# Substitutions in a minibinder for a Mesorhizobium KTSC domain protein

The starting design was a helical minibinder of 94 residues, set against a KTSC domain-containing protein from Mesorhizobium.

Target sequence: MPSTAIRNIDYQPATRVLSVWFVPSGSRYDYEDVPPQVHAAFRKASAKGRFFNEHIRDRYKYHLVEQSHSS

Starting design: NNEQAAEDRGLSPRQKYALDMMRLLAADLEEVAADLSRATTRAEIERYTAKAERLTRQFEAIARQARHDFPGLRRQIRRLQRRFRRALREILAQ

Predicted complex (target, then binder):
């Protein structure tokens, strides 16, 4: 059974920041200026990793968000 | 898991991102292999084969650049390359 590379996503409509958590690293990256339509499509996608690769990767500015030490 | 999180500890943001992207592409190819095993039409087979080719180009480009930029990650990159090639072999065996 294929494993997912993405654990979770979240979106802040007011700032248009898309947050993506990757597995197994646990890293979170925040992507800037992501249109709400793109987030809606991402949320509906059955294959989150594929959607990310095709529509998010290399298209938006991003930064690594440092996570809690206990995570 | 804790073991892979420990491996990534101390890496720069660029190093972490390179590894995460290679993991994502390998996972995508594994999904393509599974999809292809269930494909029943020539159109589906052609679509998934074309996707495998695109994923291979994307993965190899990232891996090549990461080996150049981050020599300390060579073992981790080789492990991801083996994972990716395993999925590719499954696709080619169909």
């Amino acid at each position: 059974m294929p494993s997912t590379a993405i654990r979770n996503i979240d979106y802040q409509p007011a700032t248009r920041v898309l947050s993506v958590w990757f597995v197994p690293s646990g890293s979170r990256y925040d992507y800037e200026d992501v249109p709400p339509q793109v987030h809606a499509a991402f949320r509906k996608a059955s294959a989150k990793g594929r959607f990310f690769n095709e529509h998010i990767r290399d298209r938006y500015k991003y930064h690594l968000v440092e996570q809690s030490h206990s995570s | 898991n804790n073991e892979q999180a420990a491996e990534d500890r101390g890496l720069s943001p660029r190093q972490k991102y390179a590894l995460d992207m290679m993991r994502l592409l390998a996972a995508d190819l594994e999904e393509v292999a599974a999809d292809l095993s269930r494909a029943t039409t020539r159109a589906e087979i052609e679509r998934y084969t074309a996707k495998a080719e695109r994923l291979t180009r994307q993965f190899e480009a990232i891996a090549r650049q990461a080996r150049h930029d981050f020599p300390g990650l060579r073992r981790q990159i080789r492990r991801l390359q083996r994972r990716f090639r395993r999925a590719l072999r499954e696709i080619l065996a169909q």

The binder's second helix supplied most of the interface. Near one end, Tyr17 and Asp20 met the target's Tyr29. In the middle, Met21 and Leu24 lay against the target's Phe22 and Phe52. Farther along, Asp28 and Asp35 formed salt bridges with the target's Arg50.

All structures and binding outcomes here were predicted by computer, not measured. Each design carried one substitution in the template, meaning the best binder up to that point.

## 1. N1Y

Giving the binder N1Y left predicted binding about the same, and the template was kept. The terminal Asn1 had only grazed the target's Pro24, and tyrosine found no lasting partner.

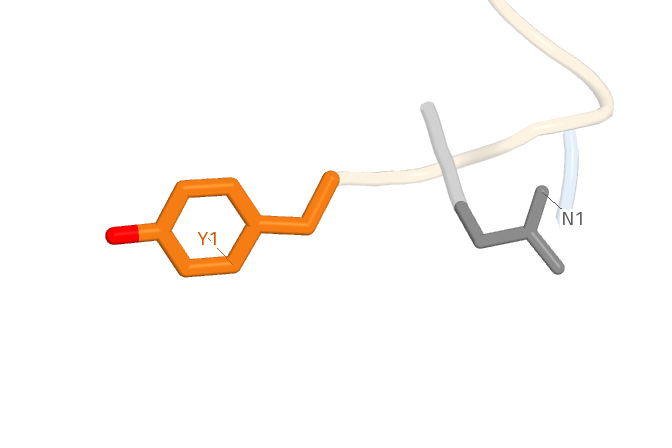
N1Y, with the old side chain (gray) overlaid on the pose of the new (orange); target residues, otherwise blue, are too distant to appear. Throughout, dashed lines are the polar contacts of just the one model drawn; a bond that most other predictions lack is treated as absent in the text.

## 2. L55I

Judged against the template, the L55I variant's modelled hold was looser. Both side chains, on helix 3, merely brushed the target's Asn53, so the contacts did not explain the loss.

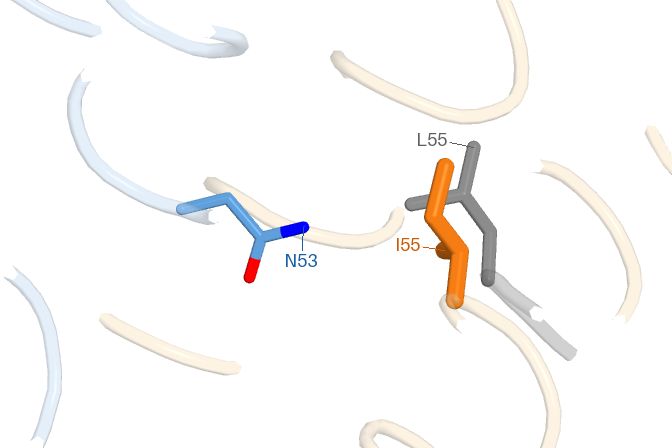
L55I beside the target's Asn53.

## 3. Y17L

Y17L was predicted to reduce affinity sharply. Tyr17 had rested against the target's Tyr29 and Tyr62 and hydrogen-bonded to Tyr31. The variant could not be placed reliably, perhaps because leucine lacks a flat, polar ring to fit among those tyrosines.

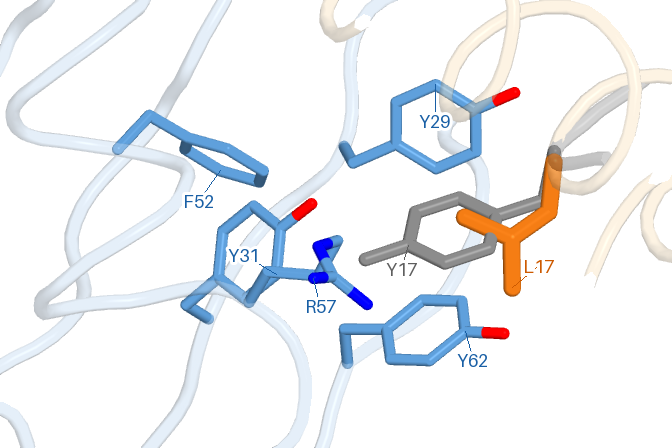
Y17L laid onto the earlier pose, near the target's Tyr29, Tyr31 and Tyr62.

## 4. K16I

With K16I in place, the binder was expected to fall far short of the template. Lys16, on helix 2, had made a backbone hydrogen bond to the target's Tyr29, while isoleucine only skimmed Ser25, Ser27 and Tyr29. Branching near the backbone may have hindered a close approach.

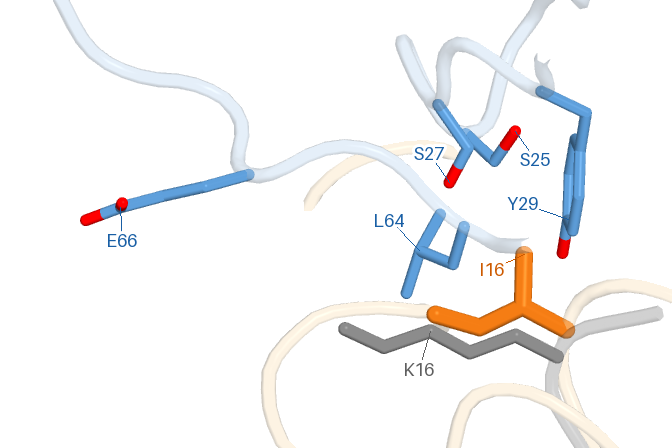
K16I with the target's Ser25, Ser27 and Tyr29.

## 5. E31V

E31V was a large computed setback. This helix 2 position traded contact with the target's Pro2 for Thr4, and the binder's Gln58 lost its hydrogen bond to the target's Asn53. A branched, nonpolar side chain may have suited this fairly polar edge poorly.

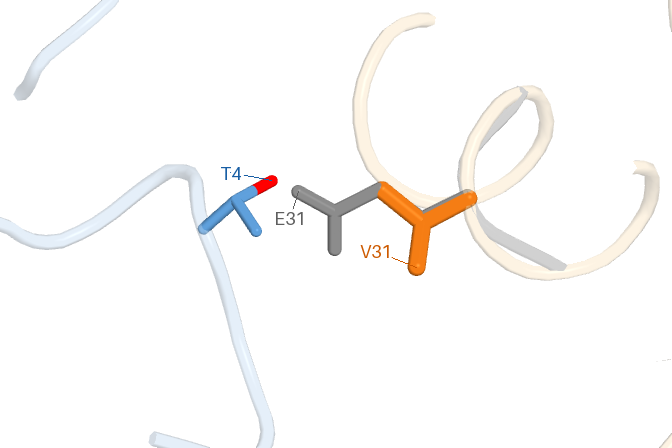
E31V by the target's Thr4, with the old binder overlaid on the new pose.

## 6. Y17E

Predicted binding fell steeply with Y17E, and no dependable pose emerged. Glutamate removed the ring that had met the target's Tyr29 and Tyr62, and its charge would probably be costly to bury there.

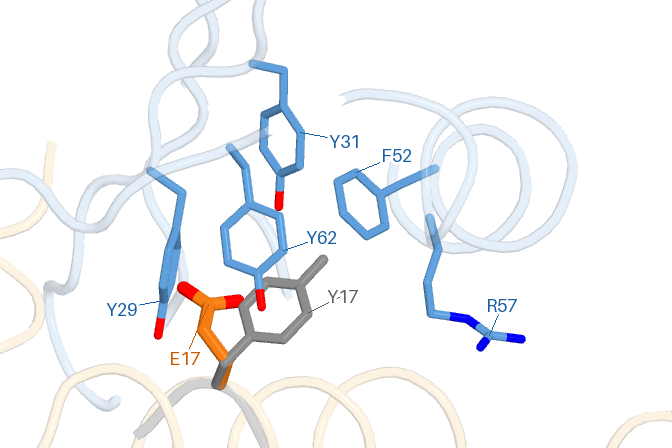
Y17E laid onto the earlier pose, near the target's Tyr29, Tyr31 and Tyr62.

## 7. L25F

Taking on L25F cost the binder much of its predicted binding. Leu25, on helix 2, had scarcely reached the target's Asn53, yet the variant had no convincing placement. The larger ring may have disturbed nearby packing, though the contacts could not confirm this.

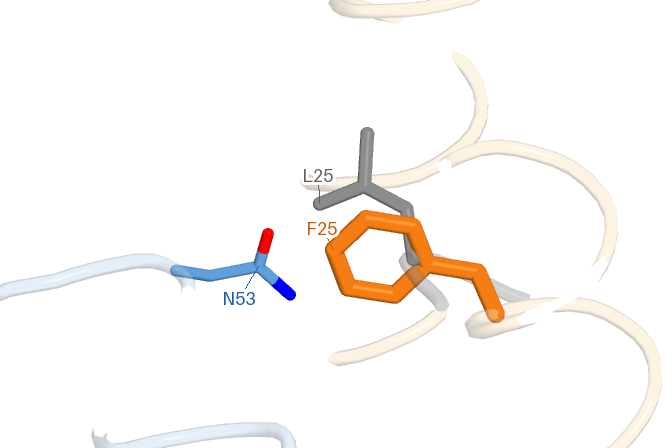
L25F near the target's Asn53.

## 8. R83K

Compared with the template, still the starting design, R83K had a firmer modelled hold and was carried forward. Arg83, on helix 4, had grazed the target's Ser3, whereas lysine made no persistent contact. The benefit may have been indirect: the binder's Leu24 gained contact with the target's Ile6, and the binder's Glu30 with Ser3.

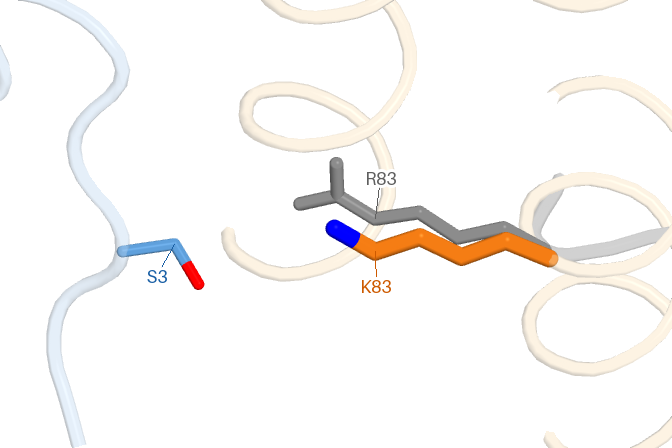
R83K near the target's Ser3.

## 9. Q4E

Q4E was predicted to be neutral for affinity and was not retained. Glutamine and glutamate, on helix 1, both leaned against the target's Pro24, and the added charge found no partner.

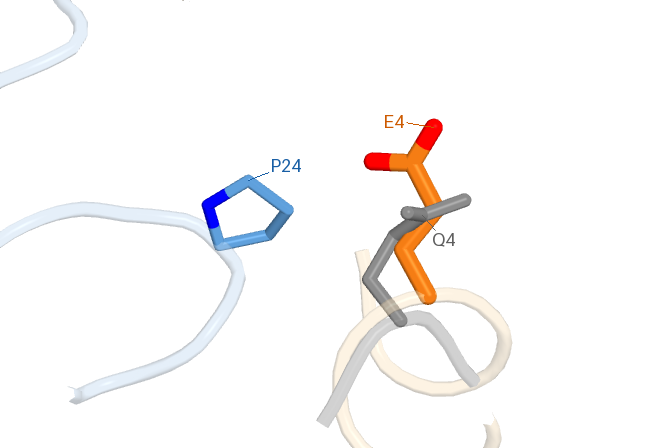
Q4E beside the target's Pro24.

## 10. Y17W

With Y17W, the binder greatly underperformed the template in the prediction. Tryptophan touched the target's Tyr29, Tyr31 and Tyr62, hydrogen-bonding to Tyr62 instead of Tyr31. The binder's Gln58 lost its bond to the target's Asn53, suggesting that the bulkier ring altered the wider fit.

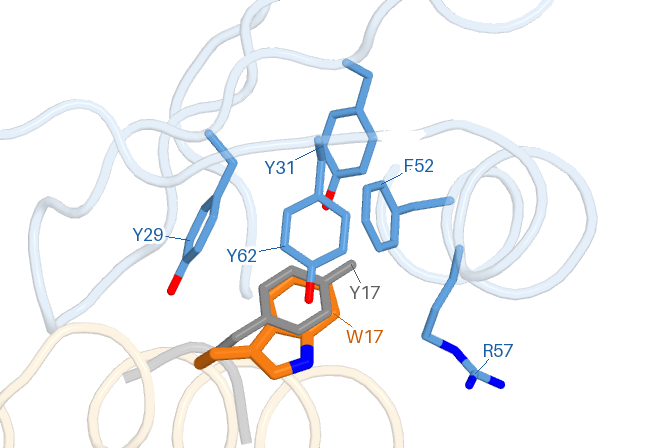
Y17W among the target's Tyr29, Tyr31 and Tyr62.

## 11. Q4S

Q4S amounted to a neutral change in computed binding, so the template stood. Serine kept glutamine's contact with the target's Pro24, which apparently did not require a long side chain.

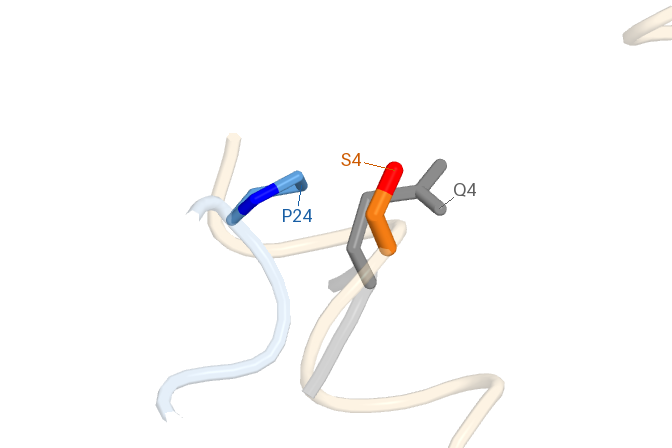
Q4S beside the target's Pro24.

## 12. E31P

Predicted binding dropped heavily with E31P. Glu31 had touched the target's Pro2 and hydrogen-bonded to the backbone of Ser3; proline kept neither interaction. The pose shifted, parting the binder's Asp28 from the target's Arg50. Proline cannot donate a backbone hydrogen bond and probably distorted helix 2.

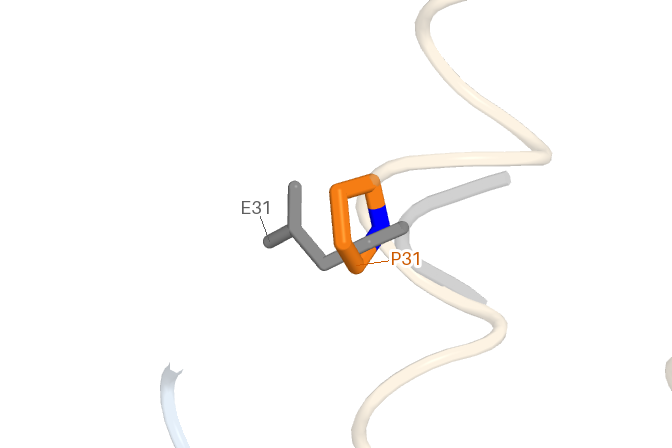
E31P, with the old binder overlaid on the new pose and no target residue near enough to draw.

## 13. Y17F

Introducing Y17F brought a large predicted loss of binding. Phenylalanine preserved the contacts with the target's Tyr29 and Tyr62 but, lacking a hydroxyl, lost the hydrogen bond to Tyr31. The binder's Lys51 also lost its salt bridge to the target's Glu54. A polar group on the ring seemed to matter.

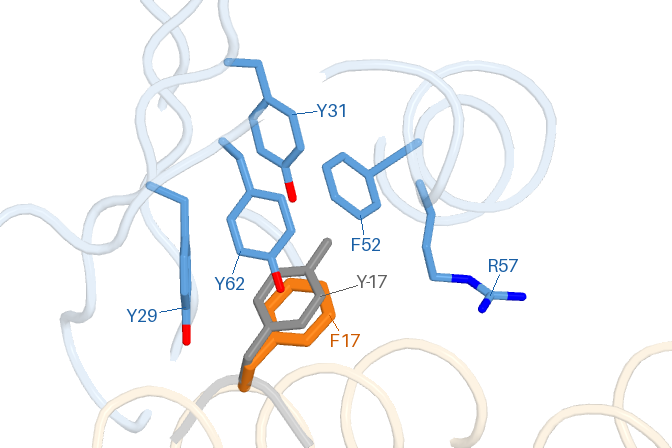
Y17F among the target's Tyr29, Tyr31 and Tyr62.

## 14. L24R

Next to the template, L24R had a far looser modelled hold and no reliable pose. Leu24 had nestled among the target's Ala5, Ile6, Phe22, Gly49, Phe52 and Asn53. This largely hydrophobic patch probably could not accommodate a long, charged arginine.

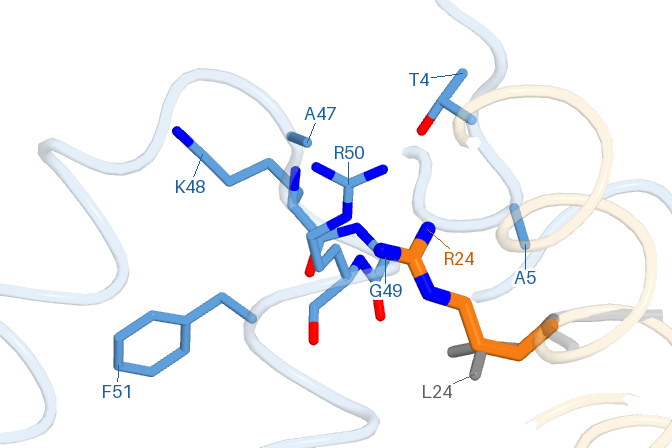
L24R laid onto the earlier pose, near the target's Ala5, Gly49 and Arg50.

## 15. D28N

D28N was predicted to enhance affinity, and it joined R83K in the template. Asparagine gave up aspartate's salt bridge with the target's Arg50 and hydrogen-bonded to the backbone of Gly49. Its amide can donate a hydrogen bond, which a carboxylate cannot, and this may explain the gain. The binder's Asp20 also added a bond to the target's Ser27.

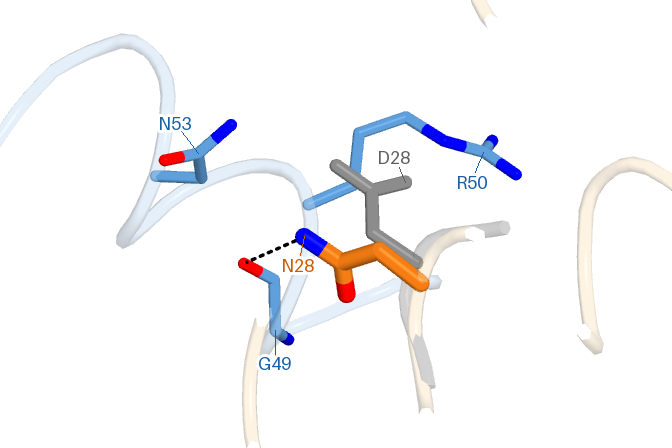
D28N with the target's Gly49, Arg50 and Asn53.

## 16. E31S

With E31S in place, the binder roughly matched the template in predicted binding, and glutamate stayed. In this template Glu31 only brushed the target, as did serine, while the binder's Asn28 and Val32 gained contact with the target's Arg50. A small polar residue seemed sufficient here.

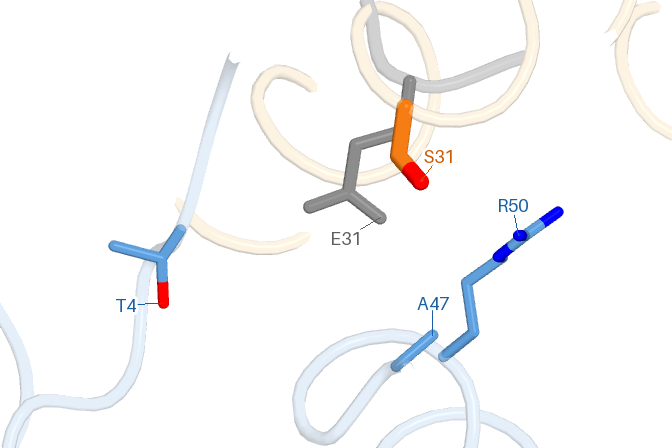
E31S near the target's Thr4, Ala47 and Arg50.

## 17. K51E

K51E was a computed improvement and entered the template. Lys51, on helix 3, had paired with the target's Glu54 but sat near the positive Arg50. Glutamate reversed this, bridging to Arg50 while lying near the negative Glu54. Complementing Arg50 seemed to matter more, and the binder's Asn28 and Glu31 also settled against it, although two packing contacts elsewhere were lost.

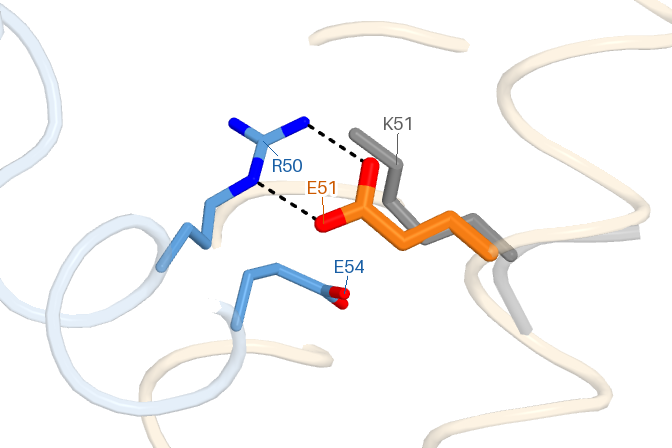
K51E with the target's Arg50 and Glu54.

## 18. Y17H

Predicted binding showed little change with Y17H, and tyrosine was kept. Histidine maintained the contacts with the target's Tyr29 and Tyr62, hydrogen-bonding to Tyr62 instead of Tyr31, though the binder's Lys16 and Leu24 each lost a contact. Tryptophan had bonded to Tyr62 too, so histidine's compactness may have made the difference, but the two were tested on different templates.

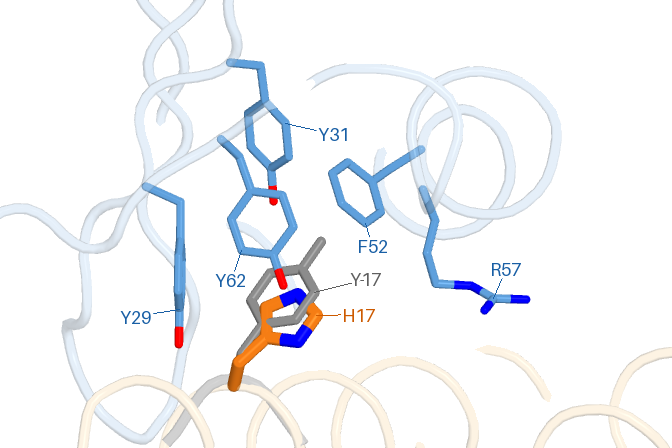
Y17H among the target's Tyr29, Tyr31 and Tyr62.

## What this target wants from a binder

The best design was R83K/D28N/K51E, which ranked far above the start in predicted binding and had a confidently modelled interface.

Final sequence: NNEQAAEDRGLSPRQKYALDMMRLLAANLEEVAADLSRATTRAEIERYTAEAERLTRQFEAIARQARHDFPGLRRQIRRLQRKFRRALREILAQ

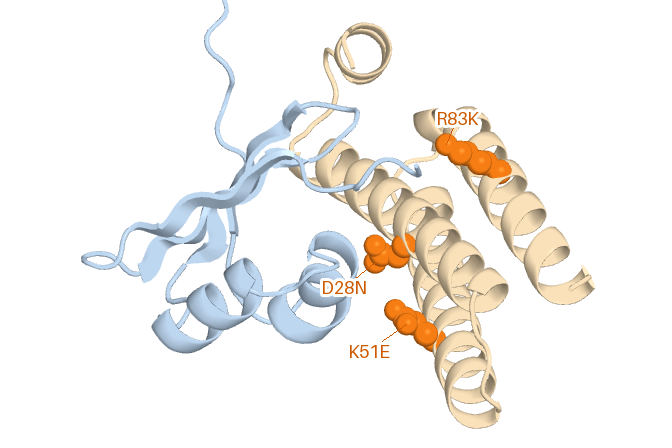
The final complex, with the target pale blue, the binder pale orange and the substituted side chains as orange spheres.

The predictions favored an interface carried by the binder's helix 2. Position 17 called for a modestly sized ring able to hydrogen-bond, tyrosine or histidine, against the target's Tyr29 and Tyr62. Nearby, the binder's Lys16 made a backbone bond to Tyr29, and its Asp20 bonded to the target's Ser25, Ser27 and Tyr29. Hydrophobic Met21 and Leu24 covered the target's Phe22 and Phe52. Positions 20 and 21 were never varied, so their preferences remain untested.

Around the target's Gly49 and Arg50, the predictions preferred asparagine at binder position 28 and glutamate at 51, alongside the existing Asp35. Lysine was favored over arginine at 83, while positions 1 and 4 tolerated the changes tried.

On the binder, they disfavored leucine, glutamate, phenylalanine or tryptophan at 17, arginine at 24, phenylalanine at 25, isoleucine at 16 or 55, and valine or proline at 31.